The target was an antibiotic biosynthesis monooxygenase from Actinomycetes.

Target sequence: MVPLIAIVELHIDVTKADDAKTAIREMLSETRSFDGCERVDVLVDQDDPGHLRLYEVWETKEHNAAYSQWRRGPGRSTSLGPLLTTTPASAKFAVDDSI

Starting nanobody, numbered sequentially along the chain: QVQLVESGGGLVQVGGSLRLSCVVSGSVFNIRMMGWYRQAPGKRREMVADIESSGSAWYAGSVKGRFTISRDNAKKTSYLQMNNVKPEDTGVYYCRLQALRSYWGQGTQVTVSS

Backbone model:
């Protein structure tokens, strides 16, 4: 099985940064509990403190799909959106070991 | 090969205390987080406590003030001190570490009886 990398773009309202970071940590405690979640790093843009990326490593794309489906239903977060300046965006990548 | 071995689980009475240990064997570089998660039958696995290499710790709301996580970086060991346990604390407790990837233990049963 090949790992799946998910990159999630987040833009937080810097005037609410402490609340935003707390909400993200609580959300990620759920993400990290899912089978196949290998690592989640929160990256901060060195030129823009309001721009964060979640760097997620999943054991398989199926593990990430199960998590994503849960987030669209029972796991939907309603607390993070008001703390963001844009809608989160997600992109999925596979590792190419041949390069 | 990296292995995580939990110990200290068992039967404990309501209001009692239990101490869980997790020992990491094998070579793992840059252990960022160690933690304890639990799963009750029919429920999703949930975080109980996480601790960073710096000693900064985070707890699920349901266990704050009752449970304490600690780690010994030299021994690659984490501990979960469970005080004033409640019936809802019953479940299988899993040790987790995160470095470049995550590793899980096989779990140890904790059963809180009245």
């Amino acid at each position: 099985m090949v790992p799946l990398i998910a990159i999630v773009e987040l833009h937080i309202d810097v005037t609410k940064a402490d609340d935003a970071k707390t909400a993200i940590r609580e959300m990620l405690s759920e993400t990290r509990s899912f089978d196949g979640c290998e690592r989640v790093d929160v990256l901060v843009d060195q030129d823009d403190p309001g721009h964060l990326r979640l760097y997620e490593v999943w054991e398989t794309k199926e593990h990430n799909a199960a998590y994503s489906q849960w987030r669209r239903g029972p796991g939907r977060s309603t607390s993070l959106g008001p703390l963001l300046t844009t809608t989160p965006a997600s992109a999925k990548f596979a590792v190419d070991d041949s390069i | 090969q990296v292995q995580l071995v939990e110990s200290g689980g068992g039967l404990v009475q309501v209001g009692g205390s239990l101490r869980l240990s997790c020992v990491v064997s094998g070579s793992v570089f840059n252990i960022r987080m160690m933690g304890w998660y639990r799963q009750a039958p029919g429920k999703r696995r949930e975080m109980v406590a996480d601790i960073e290499s710096s000693g900064s710790a985070w707890y699920a709301g349901s266990v704050k003030g009752r449970f304490t996580i600690s780690r010994d970086n030299a021994k690659k060991t984490s501990y979960l001190q469970m005080n004033n346990v409640k019936p809802e604390d019953t479940g299988v407790y899993y040790c987790r570490l995160q470095a470049l990837r995550s590793y899980w233990g096989q779990g140890t049963q904790v059963t809180v009886s009245s």

All structures and binding effects described here were predicted by computation, and none was measured.

## Variant 1: A99Q and S102H

With A99Q and S102H in the binder's CDR3, predicted affinity was lower than for the starting design, which remained the incumbent. A99 had only grazed target R39, whereas S102 had hydrogen-bonded to target E38, including backbone to backbone. The variant could not be placed reliably on the target. A bulky histidine may have disturbed that close pairing, although the glutamine could also have been responsible.

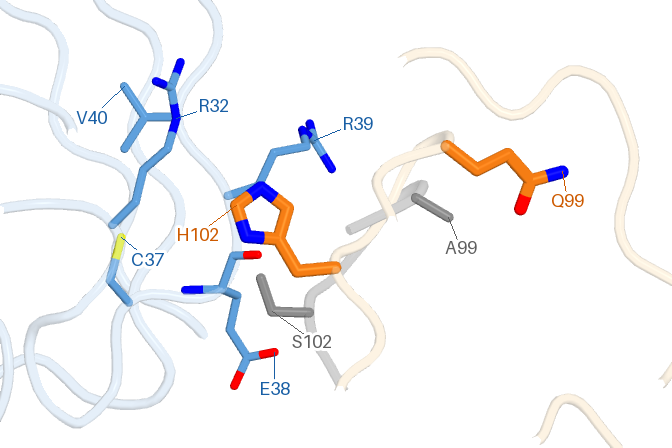
S102H and A99Q beside target C37, E38 and R39, with old side chains gray, new ones orange and target residues blue. Throughout, dashed lines are the polar contacts of just the one model drawn; the text counts only contacts that most of the models share.

## Variant 2: E52W and W58E

The CDR2 substitutions E52W and W58E were expected to reduce affinity. E52 had made no lasting contact, but W58 had rested against target R25, as aromatic rings often do with arginine. Glutamate could in principle have paired with that charge, yet no dependable binding mode emerged. Losing the ring was a plausible cause, inseparable here from adding one at position 52.

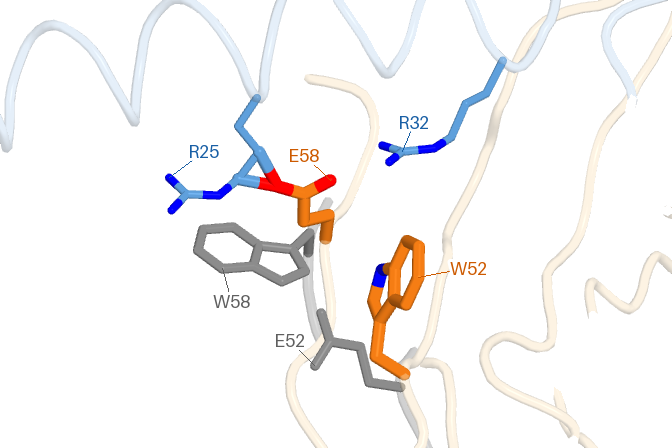
W58E and E52W with target R25 and R32.

## Variant 3: A99I

A99I alone gave lower predicted affinity. The alanine's marginal contact with target R39 did little to explain why the complex became uncertain. Since both glutamine and isoleucine had now appeared in weaker predictions, a small residue may have suited the shape of CDR3.

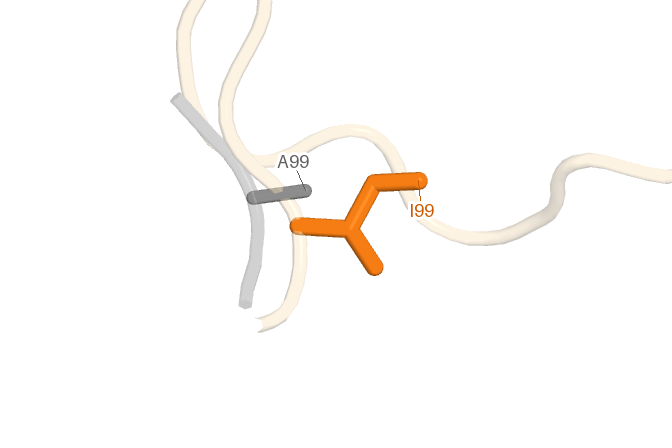
A99I, with no target residue near enough to be drawn.

## Variant 4: F29S, S54G and L100D

When F29S in CDR1, S54G in CDR2 and L100D in CDR3 were combined, predicted affinity was much higher, and this variant became the incumbent. Binder positions 29 and 54 had no persistent contact before or after. D100 kept the hydrogen bond that L100 had made through its backbone to target R39, while binder R32 exchanged proximity to target R32 for proximity to R39.

An acid near these arginines may have improved the charge balance, but D100 formed no salt bridge. The contacts left the size of the gain unexplained, and no substitution could be credited individually.

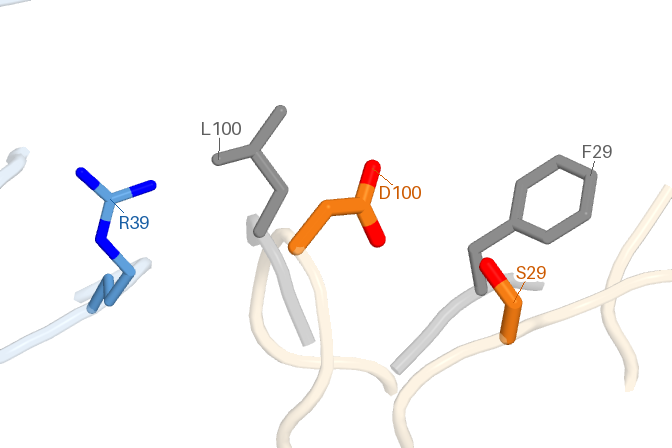
L100D and F29S, shown with target R39.

## Variant 5: G54S and Q98E

G54S, which restored the original serine, and Q98E in CDR3 were together expected to enhance affinity, and both were carried forward. Position 54 still had no stable contact. Q98 had lain against target R39 and hydrogen-bonded to the backbone of E38. E98 stayed against R39, bonded instead to the backbone of V40, and formed a salt bridge with target R32.

Binder R32 also gained a hydrogen bond to the V40 backbone, though it again approached target R32, against which binder M33 now settled. A carboxylate within this cluster of positive charges was the likeliest source of the gain.

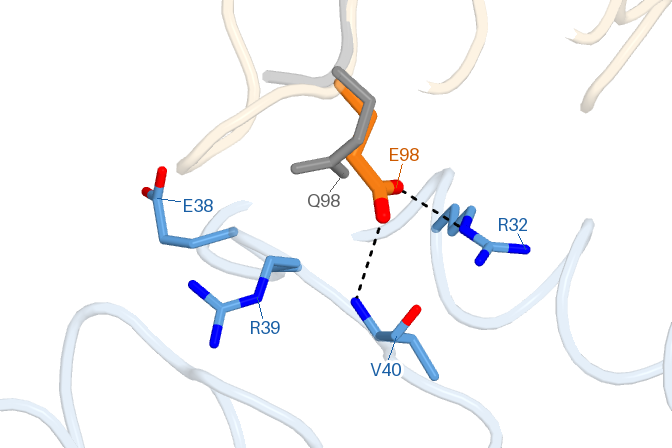
Q98E among target R32, E38, R39 and V40.

## Variant 6: D100Y, R101H and S102D

Rewriting CDR3 with D100Y, R101H and S102D was expected to reduce affinity sharply. The original residues had followed a target strand: D100 bonded to R39, R101 lay against E38, and S102 bonded to C37 and E38. No reliable arrangement replaced this one. Putting aspartate beside the acidic E38 while removing arginine could have caused repulsion, though the individual effects were unresolved.

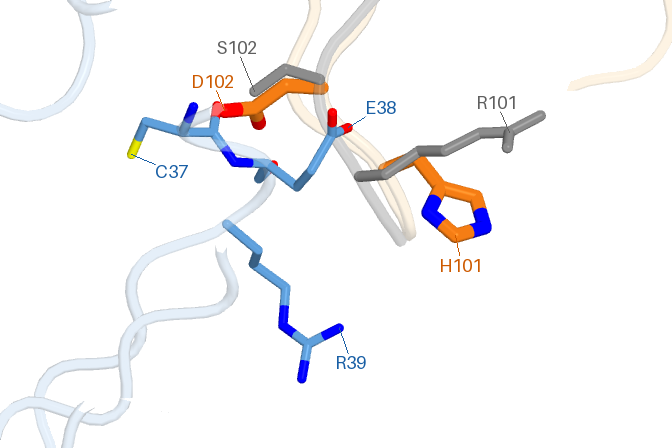
S102D and R101H overlaid on the earlier pose, near target C37, E38 and R39.

## Variant 7: E98R

Predicted affinity was far lower with E98R. The incumbent's glutamate had paired with target R32 and accepted a hydrogen bond from the V40 backbone. Arginine could fill neither role and would have added positive charge near target R32 and R39, which probably explained the lack of a well-defined complex.

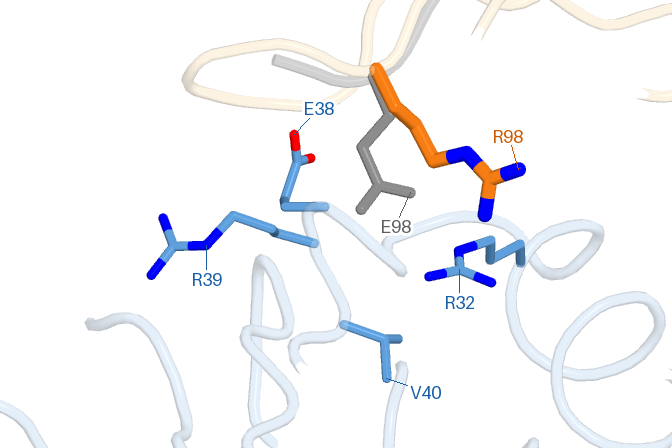
E98R superimposed on the earlier pose, with target R32, R39 and V40.

## Variant 8: E98N

E98N was likewise expected to reduce affinity greatly. Asparagine, neutral and shorter than glutamate, could not preserve the salt bridge to target R32 and may have fallen short of V40. The binder's placement became uncertain, as it had not been with glutamine, suggesting that reach mattered as well as charge.

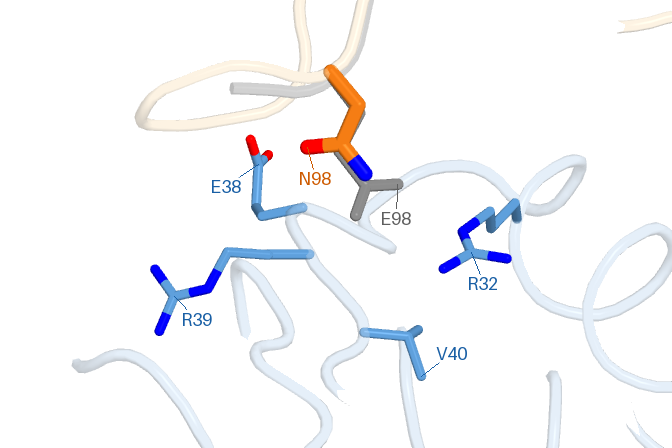
E98N on the earlier pose, beside target R32, R39 and V40.

## Variant 9: R96N

The CDR3 substitution R96N gave much lower predicted affinity. Binder R96 had lain against target R32 despite their like charges, yet removing that apparent repulsion left no convincing binding mode. Arginines can stack through their flat guanidinium groups, and such contact may have outweighed the electrostatic cost.

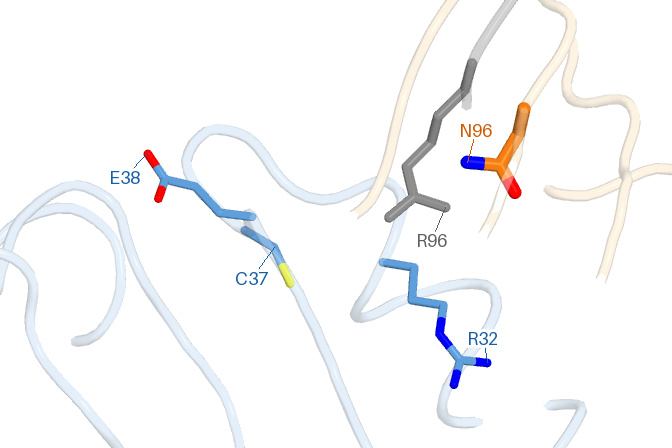
R96N near target R32, C37 and E38.

## Variant 10: R101S

For R101S, predicted affinity fell far below the incumbent's. R101 had rested against target E38, and the serine variant could not be positioned with confidence. A long cationic side chain presumably offered that glutamate both surface and complementary charge, which serine lacked.

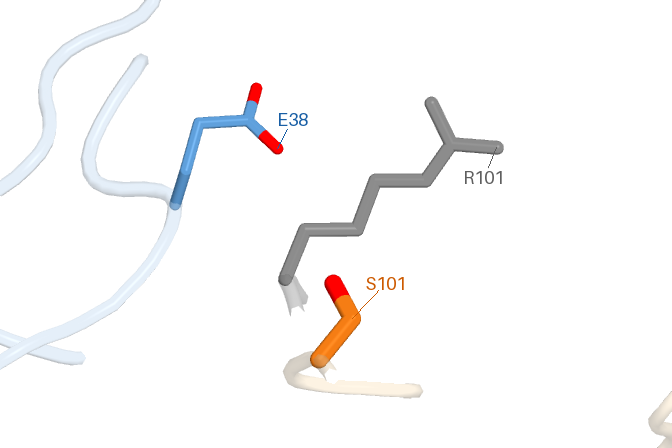
R101S beside target E38.

## Variant 11: R32N

R32N in the binder's CDR1 was expected to reduce affinity substantially. Although close to target R32 and R39, the arginine had packed against R39, hydrogen-bonded to the V40 backbone and formed a salt bridge with D41. Asparagine probably lacked the length and charge to replace it, and no trustworthy complex resulted.

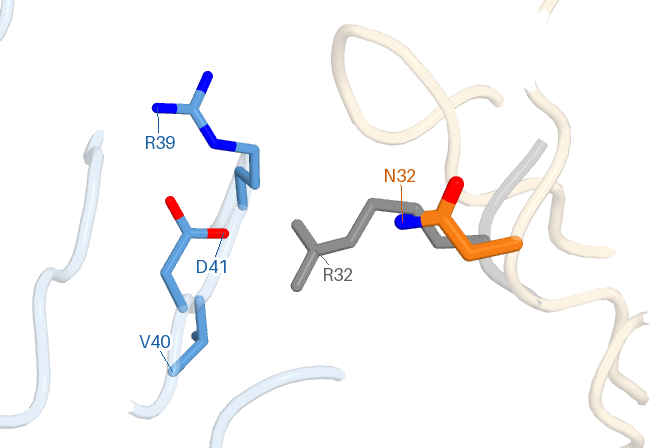
Binder R32N laid onto the earlier pose, with target R39, V40 and D41.

## Variant 12: M33L

With M33L in CDR1, predicted affinity was higher, making this variant the incumbent. Leucine lay against target R32 just as methionine had, while binder S102 lost a hydrogen bond to the E38 backbone. These contacts did not account for the improvement, though the less flexible leucine may have fitted the arginine at a smaller entropic cost.

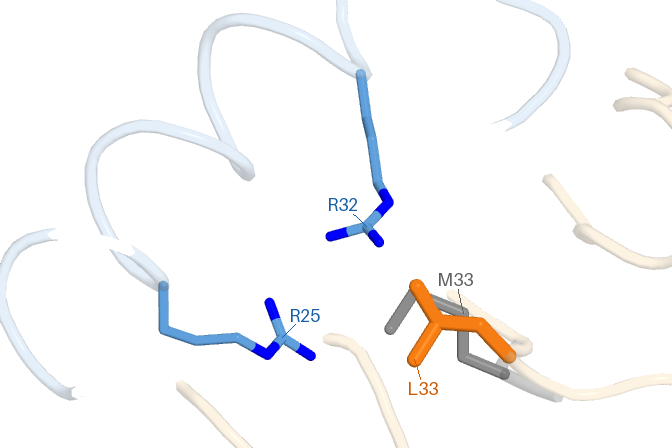
M33L with target R25 and R32.

## Variant 13: R101Y and S102Y

Together, R101Y and S102Y were expected to reduce affinity markedly. In the incumbent, R101 had a salt bridge with target E38, and S102 hydrogen-bonded to both C37 and E38. The tyrosines removed the positive charge and may have crowded the backbone pairing, leaving the binding geometry unresolved.

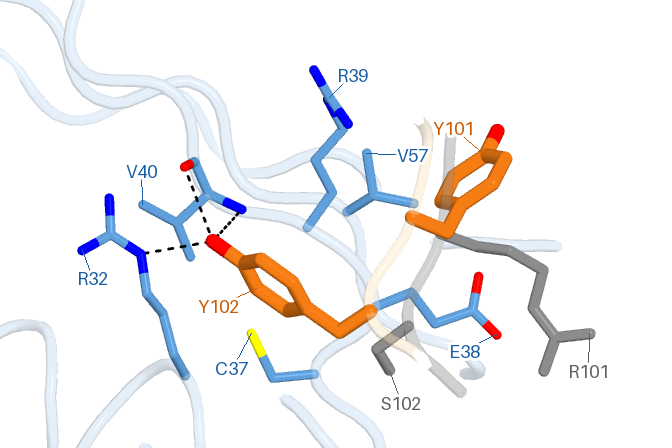
S102Y and R101Y near target C37, E38 and R39.

## Variant 14: R32F

Predicted affinity was much lower after R32F in the binder. By this stage, the arginine's only notable interaction was its proximity to the like-charged target R32, so the contacts did not explain the loss of a reliable complex. With asparagine also disfavored, its long, charged side chain may have contributed more than any one model showed.

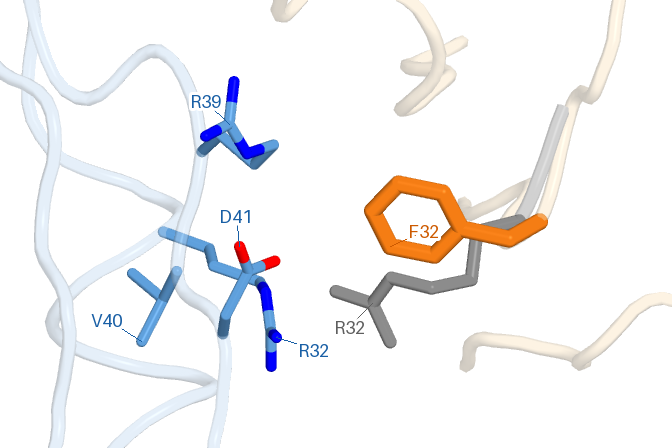
Binder R32F overlaid on the earlier pose, with target R32, R39, V40 and D41.

## Variant 15: M34I, E98Q and R101K

The combination of M34I in CDR1 with E98Q and R101K gave far lower predicted affinity. Position 34 stayed out of steady contact. Q98 still lay against target R39 and no longer put a negative charge near D41, but lost the salt bridge to R32 and the bond to V40. K101 only brushed target E38, without arginine's salt bridge.

Binder framework residue R45 also lost its salt bridge to target D35 and a hydrogen bond to S33. New contacts, including binder M47 with target R32 and W58 with target S29, apparently could not compensate for the missing charge pairs.

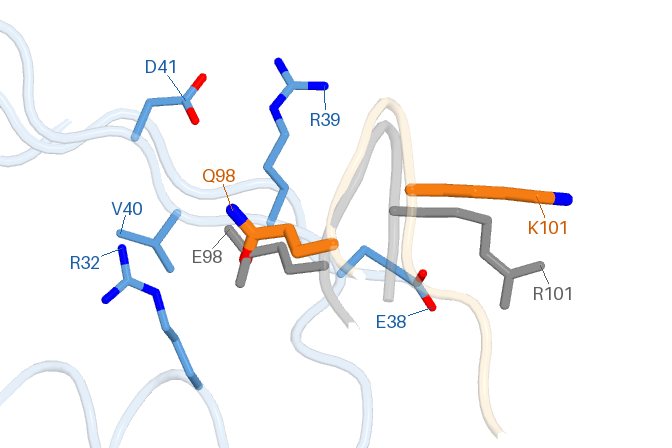
E98Q and R101K among target R32, E38, R39, V40 and D41.

## Variant 16: D50Q, A99E and R101N

D50Q in CDR2, joined by A99E and R101N, was expected to reduce affinity considerably. D50 had formed a salt bridge with target R25, as R101 had with E38, and neutral amides could preserve neither. Glutamate also enlarged position 99, where alanine had just skimmed target R39. Any of these changes could have left the complex poorly defined.

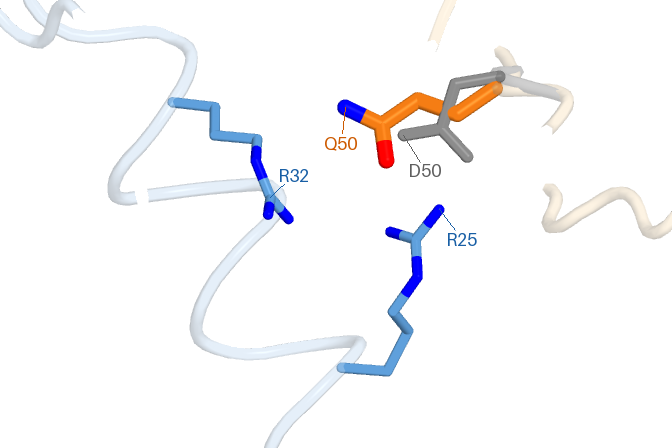
D50Q on the earlier pose, with target R25 and R32.

## Variant 17: R96W and S102K

With R96W and S102K, predicted affinity was much lower. Tryptophan scarcely met target R32, against which binder R96 had packed. K102 kept the backbone pairing with target E38 and bonded to the backbones of C37 and R32, but lost serine's other hydrogen bonds to E38.

Binder S56 and W58 gained hydrogen bonds to target R25 and E26, respectively, while binder R45 lost one to S33. These peripheral gains seemed insufficient to offset the poorer CDR3 fit.

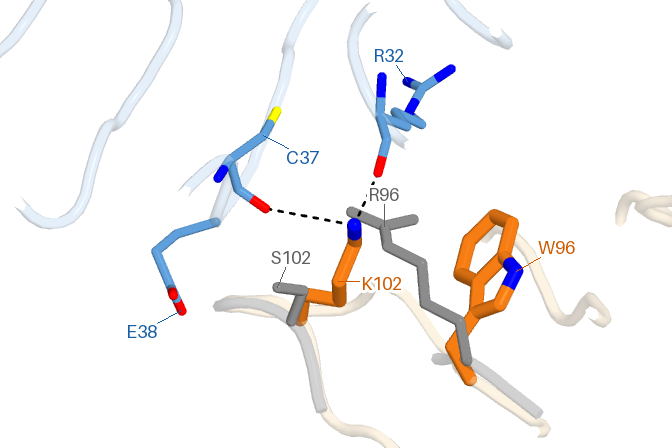
S102K and R96W beside target R32, C37 and E38.

## Variant 18: S102F

S102F by itself was expected to reduce affinity severely. Phenylalanine put a large ring in place of the hydroxyl within serine's hydrogen-bond network at target C37 and E38, and no credible binding mode remained. This supported the inference that the position needed a small polar residue.

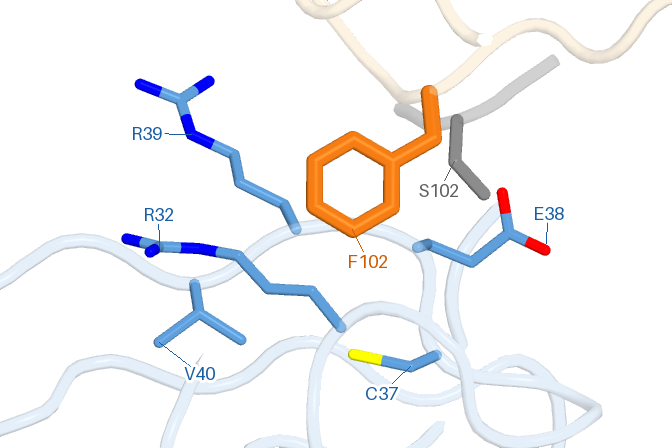
S102F near target C37, E38 and R39.

## The resulting design and its target

Variant 12 was the best overall, with a confidently modelled interface and much higher predicted affinity than the starting design. It carried F29S, M33L, Q98E and L100D.

Final sequence: QVQLVESGGGLVQVGGSLRLSCVVSGSVSNIRLMGWYRQAPGKRREMVADIESSGSAWYAGSVKGRFTISRDNAKKTSYLQMNNVKPEDTGVYYCRLEADRSYWGQGTQVTVSS

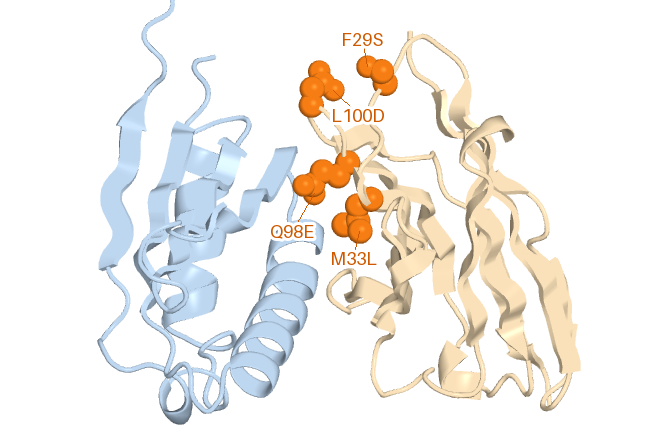
The final complex, with the target pale blue, the binder pale orange and side chains that differ from the start as orange spheres.

The predictions favored a CDR3 fitted closely to the target's C37–V40 segment. That meant glutamate at binder position 98 to reach target R32 and V40, a small residue at 99, arginine at 101 against E38, and serine at 102 for close hydrogen bonding. D100 bonded to target R39 through its backbone, although the benefit of its side chain was never isolated.

Around target R32, the predictions favored leucine at binder position 33 and arginines at 32 and 96, despite their like charge. Binder D50 and W58 supplied an acid and an aromatic ring for target R25. The framework, never varied, completed the interface: Y37 met target S33, R44 lay against F34 and W70, R45 bonded to S33 and D35, and M47 covered S29. The changes to avoid, according to the predictions, were removing the charge at binder position 98, replacing the arginines at 32, 96 or 101, and adding bulk at 99 or 102.